The binder covers a patch of strands and loop on a bacterial protein containing the N-terminal domain of the ATP synthase F1 delta/epsilon subunit. This surface mixes hydrophobic side chains with charged ones. All structures and outcomes here are computed, and none has been checked by experiment.

Target: MFGNGKNDSKVESFQLKILSPDKKYFDGEAISVSATNQHGPFDVLAEHTNFFSLLSSGVMVVKTSGGDLPIPMKTGIIKVANHQVIAFVNI

Starting binder, an 86-residue minibinder: SDLEELIEEILEKLMEALEELFEKVDYDEENKEDLREIFDLLMEVAELLMERDPADIDRDEVRKKVKKFGKKVKKFLKKIAAEEEQ

Predicted complex (target, then binder):
């Protein structure tokens, strides 16, 4: 058993898809996703307001209950709406 | 503003169409090339709409690229539907 006997019952998640023309990089529940735009790095969490952004070159990091997944990418676009997040990326 | 809402509506529709394609399609080498062309058109439209002030947007160029995006999506969906009937 993990942990010290207390559950992390306050962790909120959202549905995340990260897609490219070459493959589906992520499709599932995420605690957060980090990325970079023209203004710098940013994080998306479950209660984020609706938001569109072009993405700059860097590494997207998806935080899940099972660990972190780094996804290097060159360009992309992200939409955040209604507990659903979708990004289209080019590697 | 009304213009910002229109921009978001256009982007949402294009992204929904592309998501549908990515959900329907097996990722083989031929399909990847078609998907990349459609993805590139979406990115071109997004850059035209988002990298400048809304008043400076070249609306004719946006219309041309959105029309081209729609034509490529329709052709690709017809191709997939015909292959499934074989």
């Amino acid at each position: 058993m993990f942990g010290n006997g207390k559950n992390d019952s306050k962790v909120e998640s959202f549905q995340l898809k990260i897609l490219s023309p070459d493959k589906k990089y992520f499709d599932g529940e995420a605690i957060s996703v980090s990325a970079t735009n023209q203004h710098g790095p940013f994080d998306v969490l479950a209660e984020h307001t609706n938001f569109f952004s072009l993405l700059s070159s860097g590494v997207m990091v998806v935080k899940t209950s099972g660990g972190d997944l780094p996804i290097p990418m060159k360009t992309g676009i992200i939409k955040v709406a209604n507990h659903q997040v979708i990004a289209f990326v080019n590697i | 503003s009304d213009l910002e809402e229109l921009i978001e509506e256009i982007l949402e529709k294009l992204m929904e169409a592309l998501e549908e394609l990515f959900e329907k399609v097996d990722y083989d080498e031929e399909n990847k090339e078609d998907l990349r062309e459609i993805f590139d058109l979406l990115m071109e439209v997004a850059e035209l709409l988002m990298e400048r002030d809304p008043a400076d947007i070249d609306r004719d160029e946006v219309r041309k690229k959105v029309k081209k995006f729609g034509k490529k999506v329709k052709k690709f969906l017809k191709k997939i539907a015909a292959e499934e009937e074989q």

Mutations are always in the binder. Each mutant is compared with the parent sequence, the best design so far.

## Positions 8 and 27

Q: What does E8Y+Y27T do?

A: Predicted binding is essentially unchanged. In helix 1, Tyr8 touches target Phe52 as glutamate did. In the loop, Thr27 gives up tyrosine's hydrogen bond to the target's Ser20 backbone and its packing on Pro21, Asp22 and Lys23. A new hydrogen bond from binder Lys32 to the target's Asp22 backbone may compensate. The parent stays.

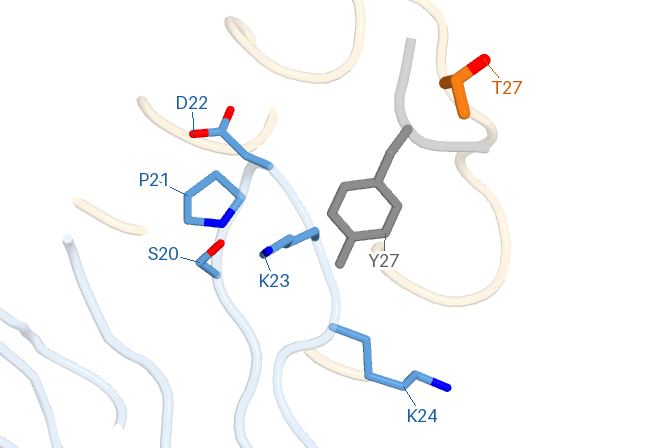
Y27T beside target Ser20 through Lys24, with the old side chain gray, the new one orange and target residues blue. Here and below, any dashes link polar atoms that lie close in one sampled model; some don't hold up in repeat predictions, and the text doesn't count them.

## Positions 11 and 43

Q: How does L11M+M43I fare?

A: It ranks about level, and the parent stays. Both swaps remain hydrophobic. Met11 still meets target Phe52, while Ile43 in helix 2 keeps target Gly76 and Ile77 and adds Leu54. Binder Ala46 also gains Leu54 as Met50 loses it, suggesting an even trade.

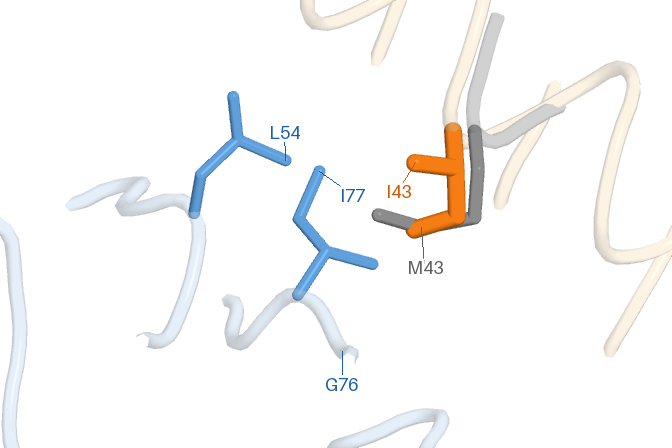
M43I with target Leu54, Gly76 and Ile77.

## Positions 11 and 15

Q: What follows from L11H+M15I?

A: A large predicted loss, so both are discarded. His11 puts a polar ring against target Phe52. In helix 1, Met15 reached target Phe52, Ile77, Lys79 and Phe88, but the shorter, branched Ile15 retains only Lys79, and the binder shifts. Either mutation could undermine this hydrophobic patch.

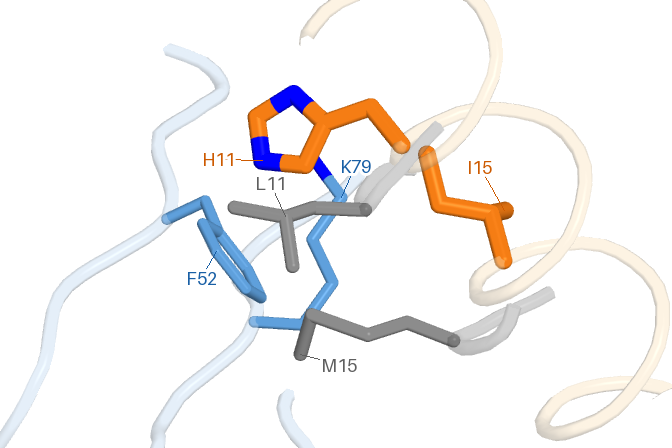
M15I and L11H near target Phe52 and Lys79, with the old binder laid onto the new pose.

## Positions 12 and 18

Q: What happens with E12W+L18W in helix 1?

A: The modelled interaction gets much weaker, and the parent stays. Trp12 trades a salt bridge to target Lys79 for packing on Asn50, Phe52, Lys79 and Ala81. Trp18 meets target Phe88 as leucine did. Binder Glu19 picks up the salt bridge, but binder Phe22 loses target Pro21, so the bulky rings may disturb the fit.

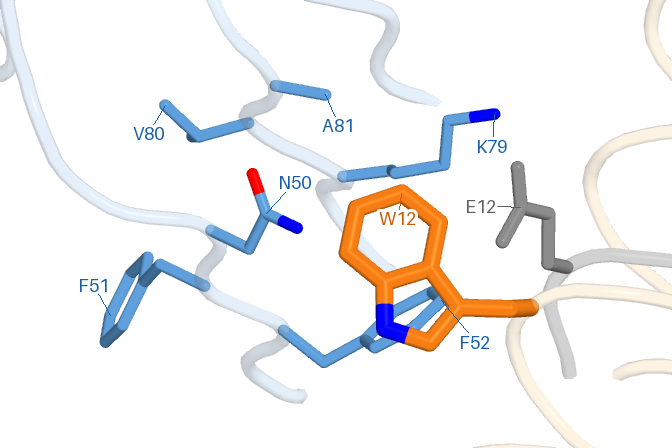
E12W with target Asn50, Phe52, Lys79 and Ala81.

## Positions 22 and 39

Q: What is the effect of F22Q+F39I?

A: Predicted binding is reduced, and neither is kept. In helix 1, Gln22 gains a hydrogen bond to the target's Ser20 backbone but loses Pro21. In helix 2, Ile39 keeps only target Pro21, abandoning Phe88, Val89 and Asn90. The original aromatic rings probably cover this surface better.

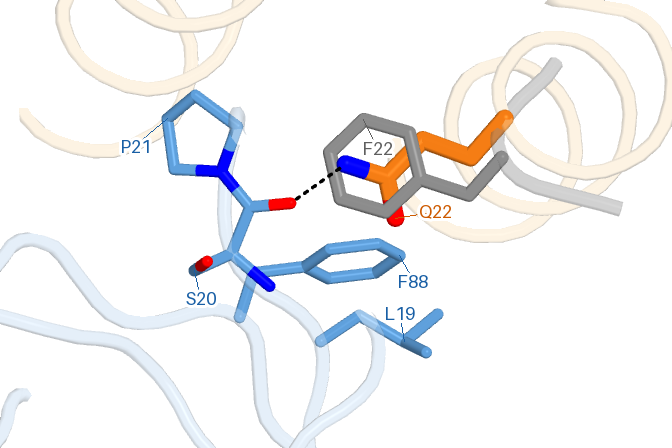
F22Q with target Leu19, Ser20, Pro21 and Phe88.

## Positions 35 and 47

Q: Where does L35H+E47Y in helix 2 rank?

A: About even with the parent, which stays. His35 preserves leucine's packing on target Pro21 and adds a backbone hydrogen bond to it. Tyr47 rests on target Leu54, which glutamate only grazed, but binder Glu51 loses that contact.

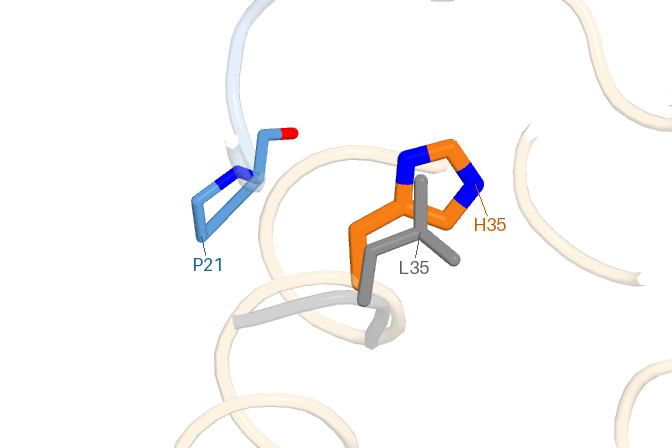
L35H beside target Pro21.

## Positions 23 and 39

Q: What comes of E23Y+F39W?

A: Predicted binding hardly moves, so neither is adopted. In helix 1, Tyr23 replaces salt bridges to target Lys17 and Lys24 with packing, and turns a like-charge approach to target Asp27 into a hydrogen bond. Trp39 meets the same partners as phenylalanine, suggesting that a larger ring fits but adds little.

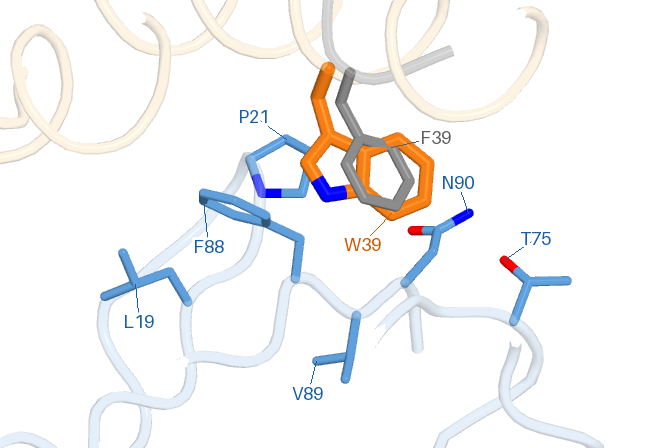
F39W with target Pro21, Phe88, Val89 and Asn90.

## Positions 18 and 39

Q: How does L18M+F39Y compare?

A: Predicted binding is improved, and this becomes the parent sequence. Tyr39 retains phenylalanine's packing while gaining hydrogen bonds to target Thr75 and the backbone of Thr75, Gly76 and Asn90. Met18 stays on target Phe88, now joined by binder Leu42. The added hydroxyl is an attractive explanation, though neither mutation is tried alone.

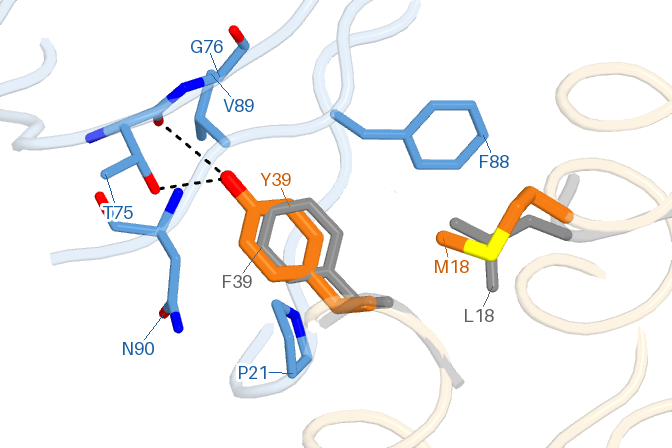
F39Y and L18M with target Pro21, Thr75, Gly76, Phe88, Val89 and Asn90.

## Positions 15 and 85

Q: What does M15F+E85A bring?

A: A predicted gain, and both join the parent sequence. Phe15 keeps methionine's partners and adds target Ile78 and Ile86, although binder Glu19 loses its salt bridge to target Lys17. Position 85, in helix 3, has no lasting target contact before or after. Broader coverage by the flat ring is the likelier cause, but it is not isolated.

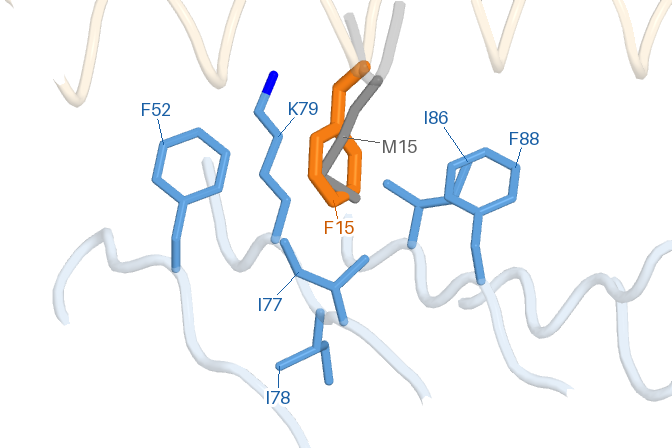
M15F with target Phe52, Ile77, Ile78, Lys79, Ile86 and Phe88.

## Positions 32 and 50

Q: How does K32R+M50E in helix 2 perform?

A: It ranks lower and is dropped. Arg32 touches target Asp22 as lysine did. Glu50 keeps target Leu54 and hydrogen-bonds to Gln38, but loses methionine's packing on Phe52 and Ser53. A carboxylate plausibly suits this greasy spot poorly.

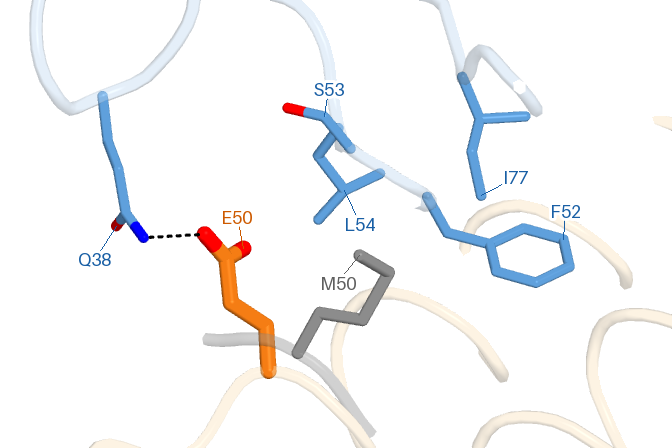
M50E with target Gln38, Phe52, Ser53 and Leu54.

## Positions 11 and 15 again

Q: What does L11Y+F15L do?

A: It is expected to hurt badly, so the parent stays. Tyr11 adds target Ile77 to its Phe52 contact, but Leu15 cannot reach target Ile78 or Ile86. Binder Leu42, Met50 and Glu51 also lose packing. Crowding at 11 and underfilling at 15 could both contribute.

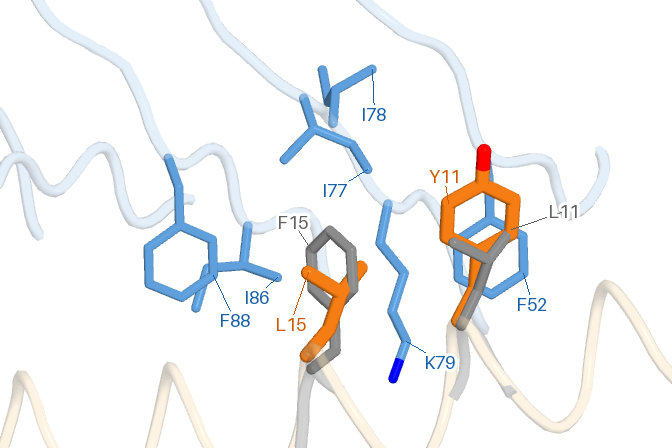
F15L and L11Y with target Phe52, Ile77, Ile78, Ile86 and Phe88.

## Positions 35 and 47 again

Q: What is the result of L35D+E47M?

A: The modelled interaction gets weaker, and both are discarded. Asp35 still touches target Pro21, and Met47 still touches target Leu54, so the contacts do not explain the loss. Repulsion between Asp35 and nearby target Asp22 is one possibility.

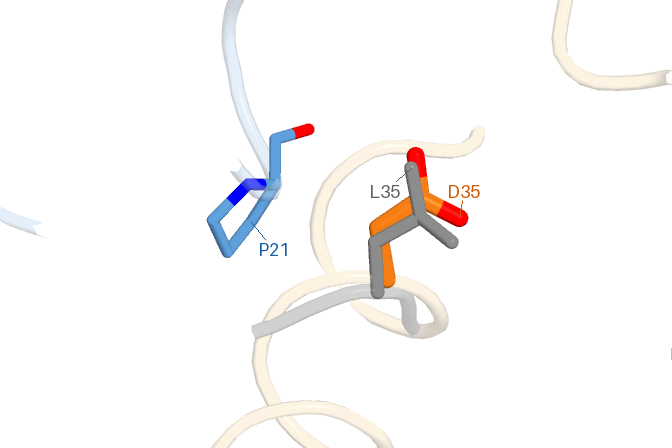
L35D beside target Pro21.

## Positions 8 and 35

Q: How does E8Y+L35Y turn out?

A: Predicted binding is reduced, and the parent stays. Tyr8 turns a glancing contact with target Phe52 into packing, while Tyr35 remains on target Pro21. The contacts offer no clear cause. E8Y was tolerated in an earlier pair, which tentatively points to the bulk of Tyr35.

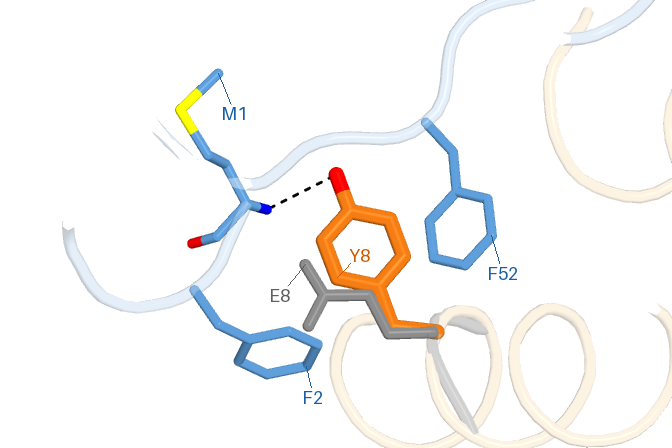
E8Y with target Met1, Phe2 and Phe52.

## Positions 11 and 35

Q: What happens with L11H+L35A?

A: It ranks far lower and is set aside. His11 still meets target Phe52, and the small Ala35 still meets target Pro21. Both mutants carrying His11 suffer large predicted losses, suggesting that its polarity is unwelcome, though each has another mutation.

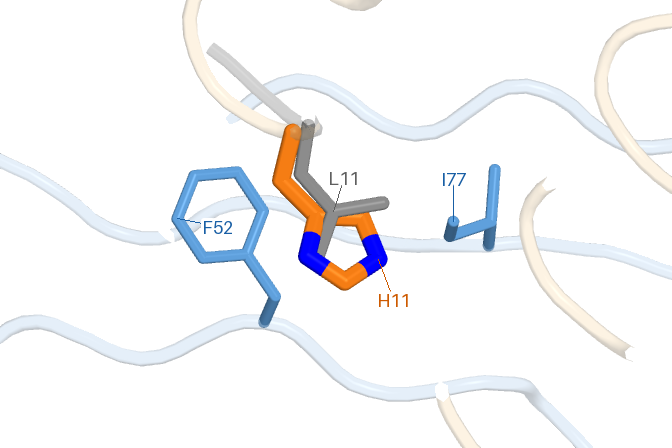
L11H with target Phe52 and Ile77.

## Positions 19 and 23

Q: What does E19Q+E23D in helix 1 change?

A: Very little in predicted binding, so the parent stays. Gln19 touches target Ile86 as glutamate did. Asp23 forms a salt bridge with target Lys17, where this parent's Glu23 has no stable contact. Such edge charge pairs may be worth little, because water competes for them.

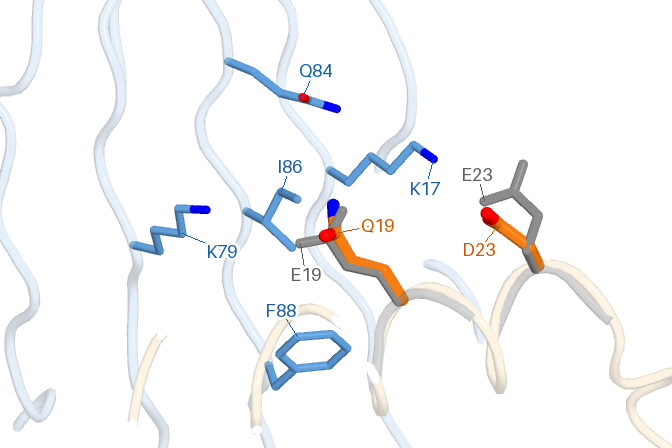
E19Q and E23D with target Lys17, Lys79, Gln84, Ile86 and Phe88.

## Positions 35 and 51

Q: How does L35K+E51L fare?

A: Predicted binding is about unchanged, and neither is kept. Lys35 stays on target Pro21, perhaps using its hydrocarbon stem as leucine did. In the loop, Leu51 meets target Leu54 just as glutamate did.

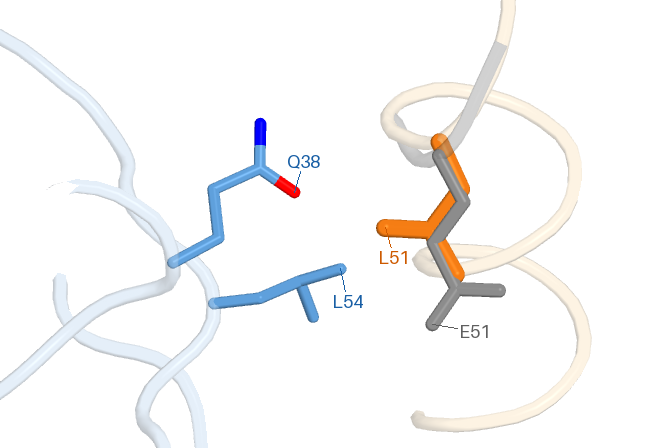
E51L with target Gln38 and Leu54.

## Positions 12 and 15

Q: What follows from E12G+F15Y?

A: A predicted loss, so the parent stays. Gly12 forfeits the salt bridge to target Lys79 and most contact with Phe52, and glycine also tends to destabilize helices. Tyr15 loses packing on target Ile78 but hydrogen-bonds to the backbone of Ile77, Lys79 and Ile86. Any benefit from those bonds cannot be separated from the glycine's effect.

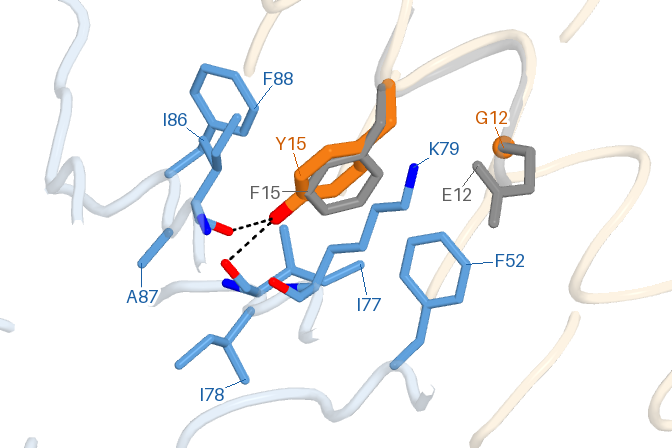
F15Y and E12G with target Phe52, Ile77, Ile78, Lys79, Ile86 and Phe88.

## What the target asks of a binder

The best design carries M15F+L18M+F39Y+E85A and ranks higher than the start, with a confidently predicted interface.

Final binder: SDLEELIEEILEKLFEAMEELFEKVDYDEENKEDLREIYDLLMEVAELLMERDPADIDRDEVRKKVKKFGKKVKKFLKKIAAEEAQ

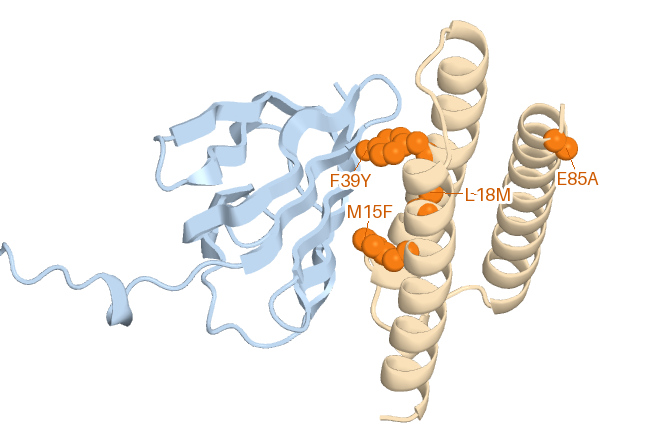
The final complex, with the target pale blue, the binder pale orange and side chains that differ from the start as orange spheres.

The predictions favor aromatic rings at the center: binder Phe15 across the target's Phe52, Ile77 and Phe88 patch, binder Phe22 beside target Pro21, and binder Tyr39, whose hydroxyl can reach the target backbone around Thr75. Around these they favor leucine or methionine at binder position 11, methionine at 18 and 50, and Glu12 paired with target Lys79. Binder position 35 accepts leucine, histidine or lysine, while 19, 23 and 51 appear forgiving.

Since mutations come in pairs, the warnings are inferences. The predictions argue against histidine or tyrosine at binder position 11, tryptophan at 12 and 18 together, glycine at 12, leucine or isoleucine at 15, and shrinking the rings at 22 and 39 together. They also discourage aspartate, tyrosine or alanine at 35 and a negative charge at 50.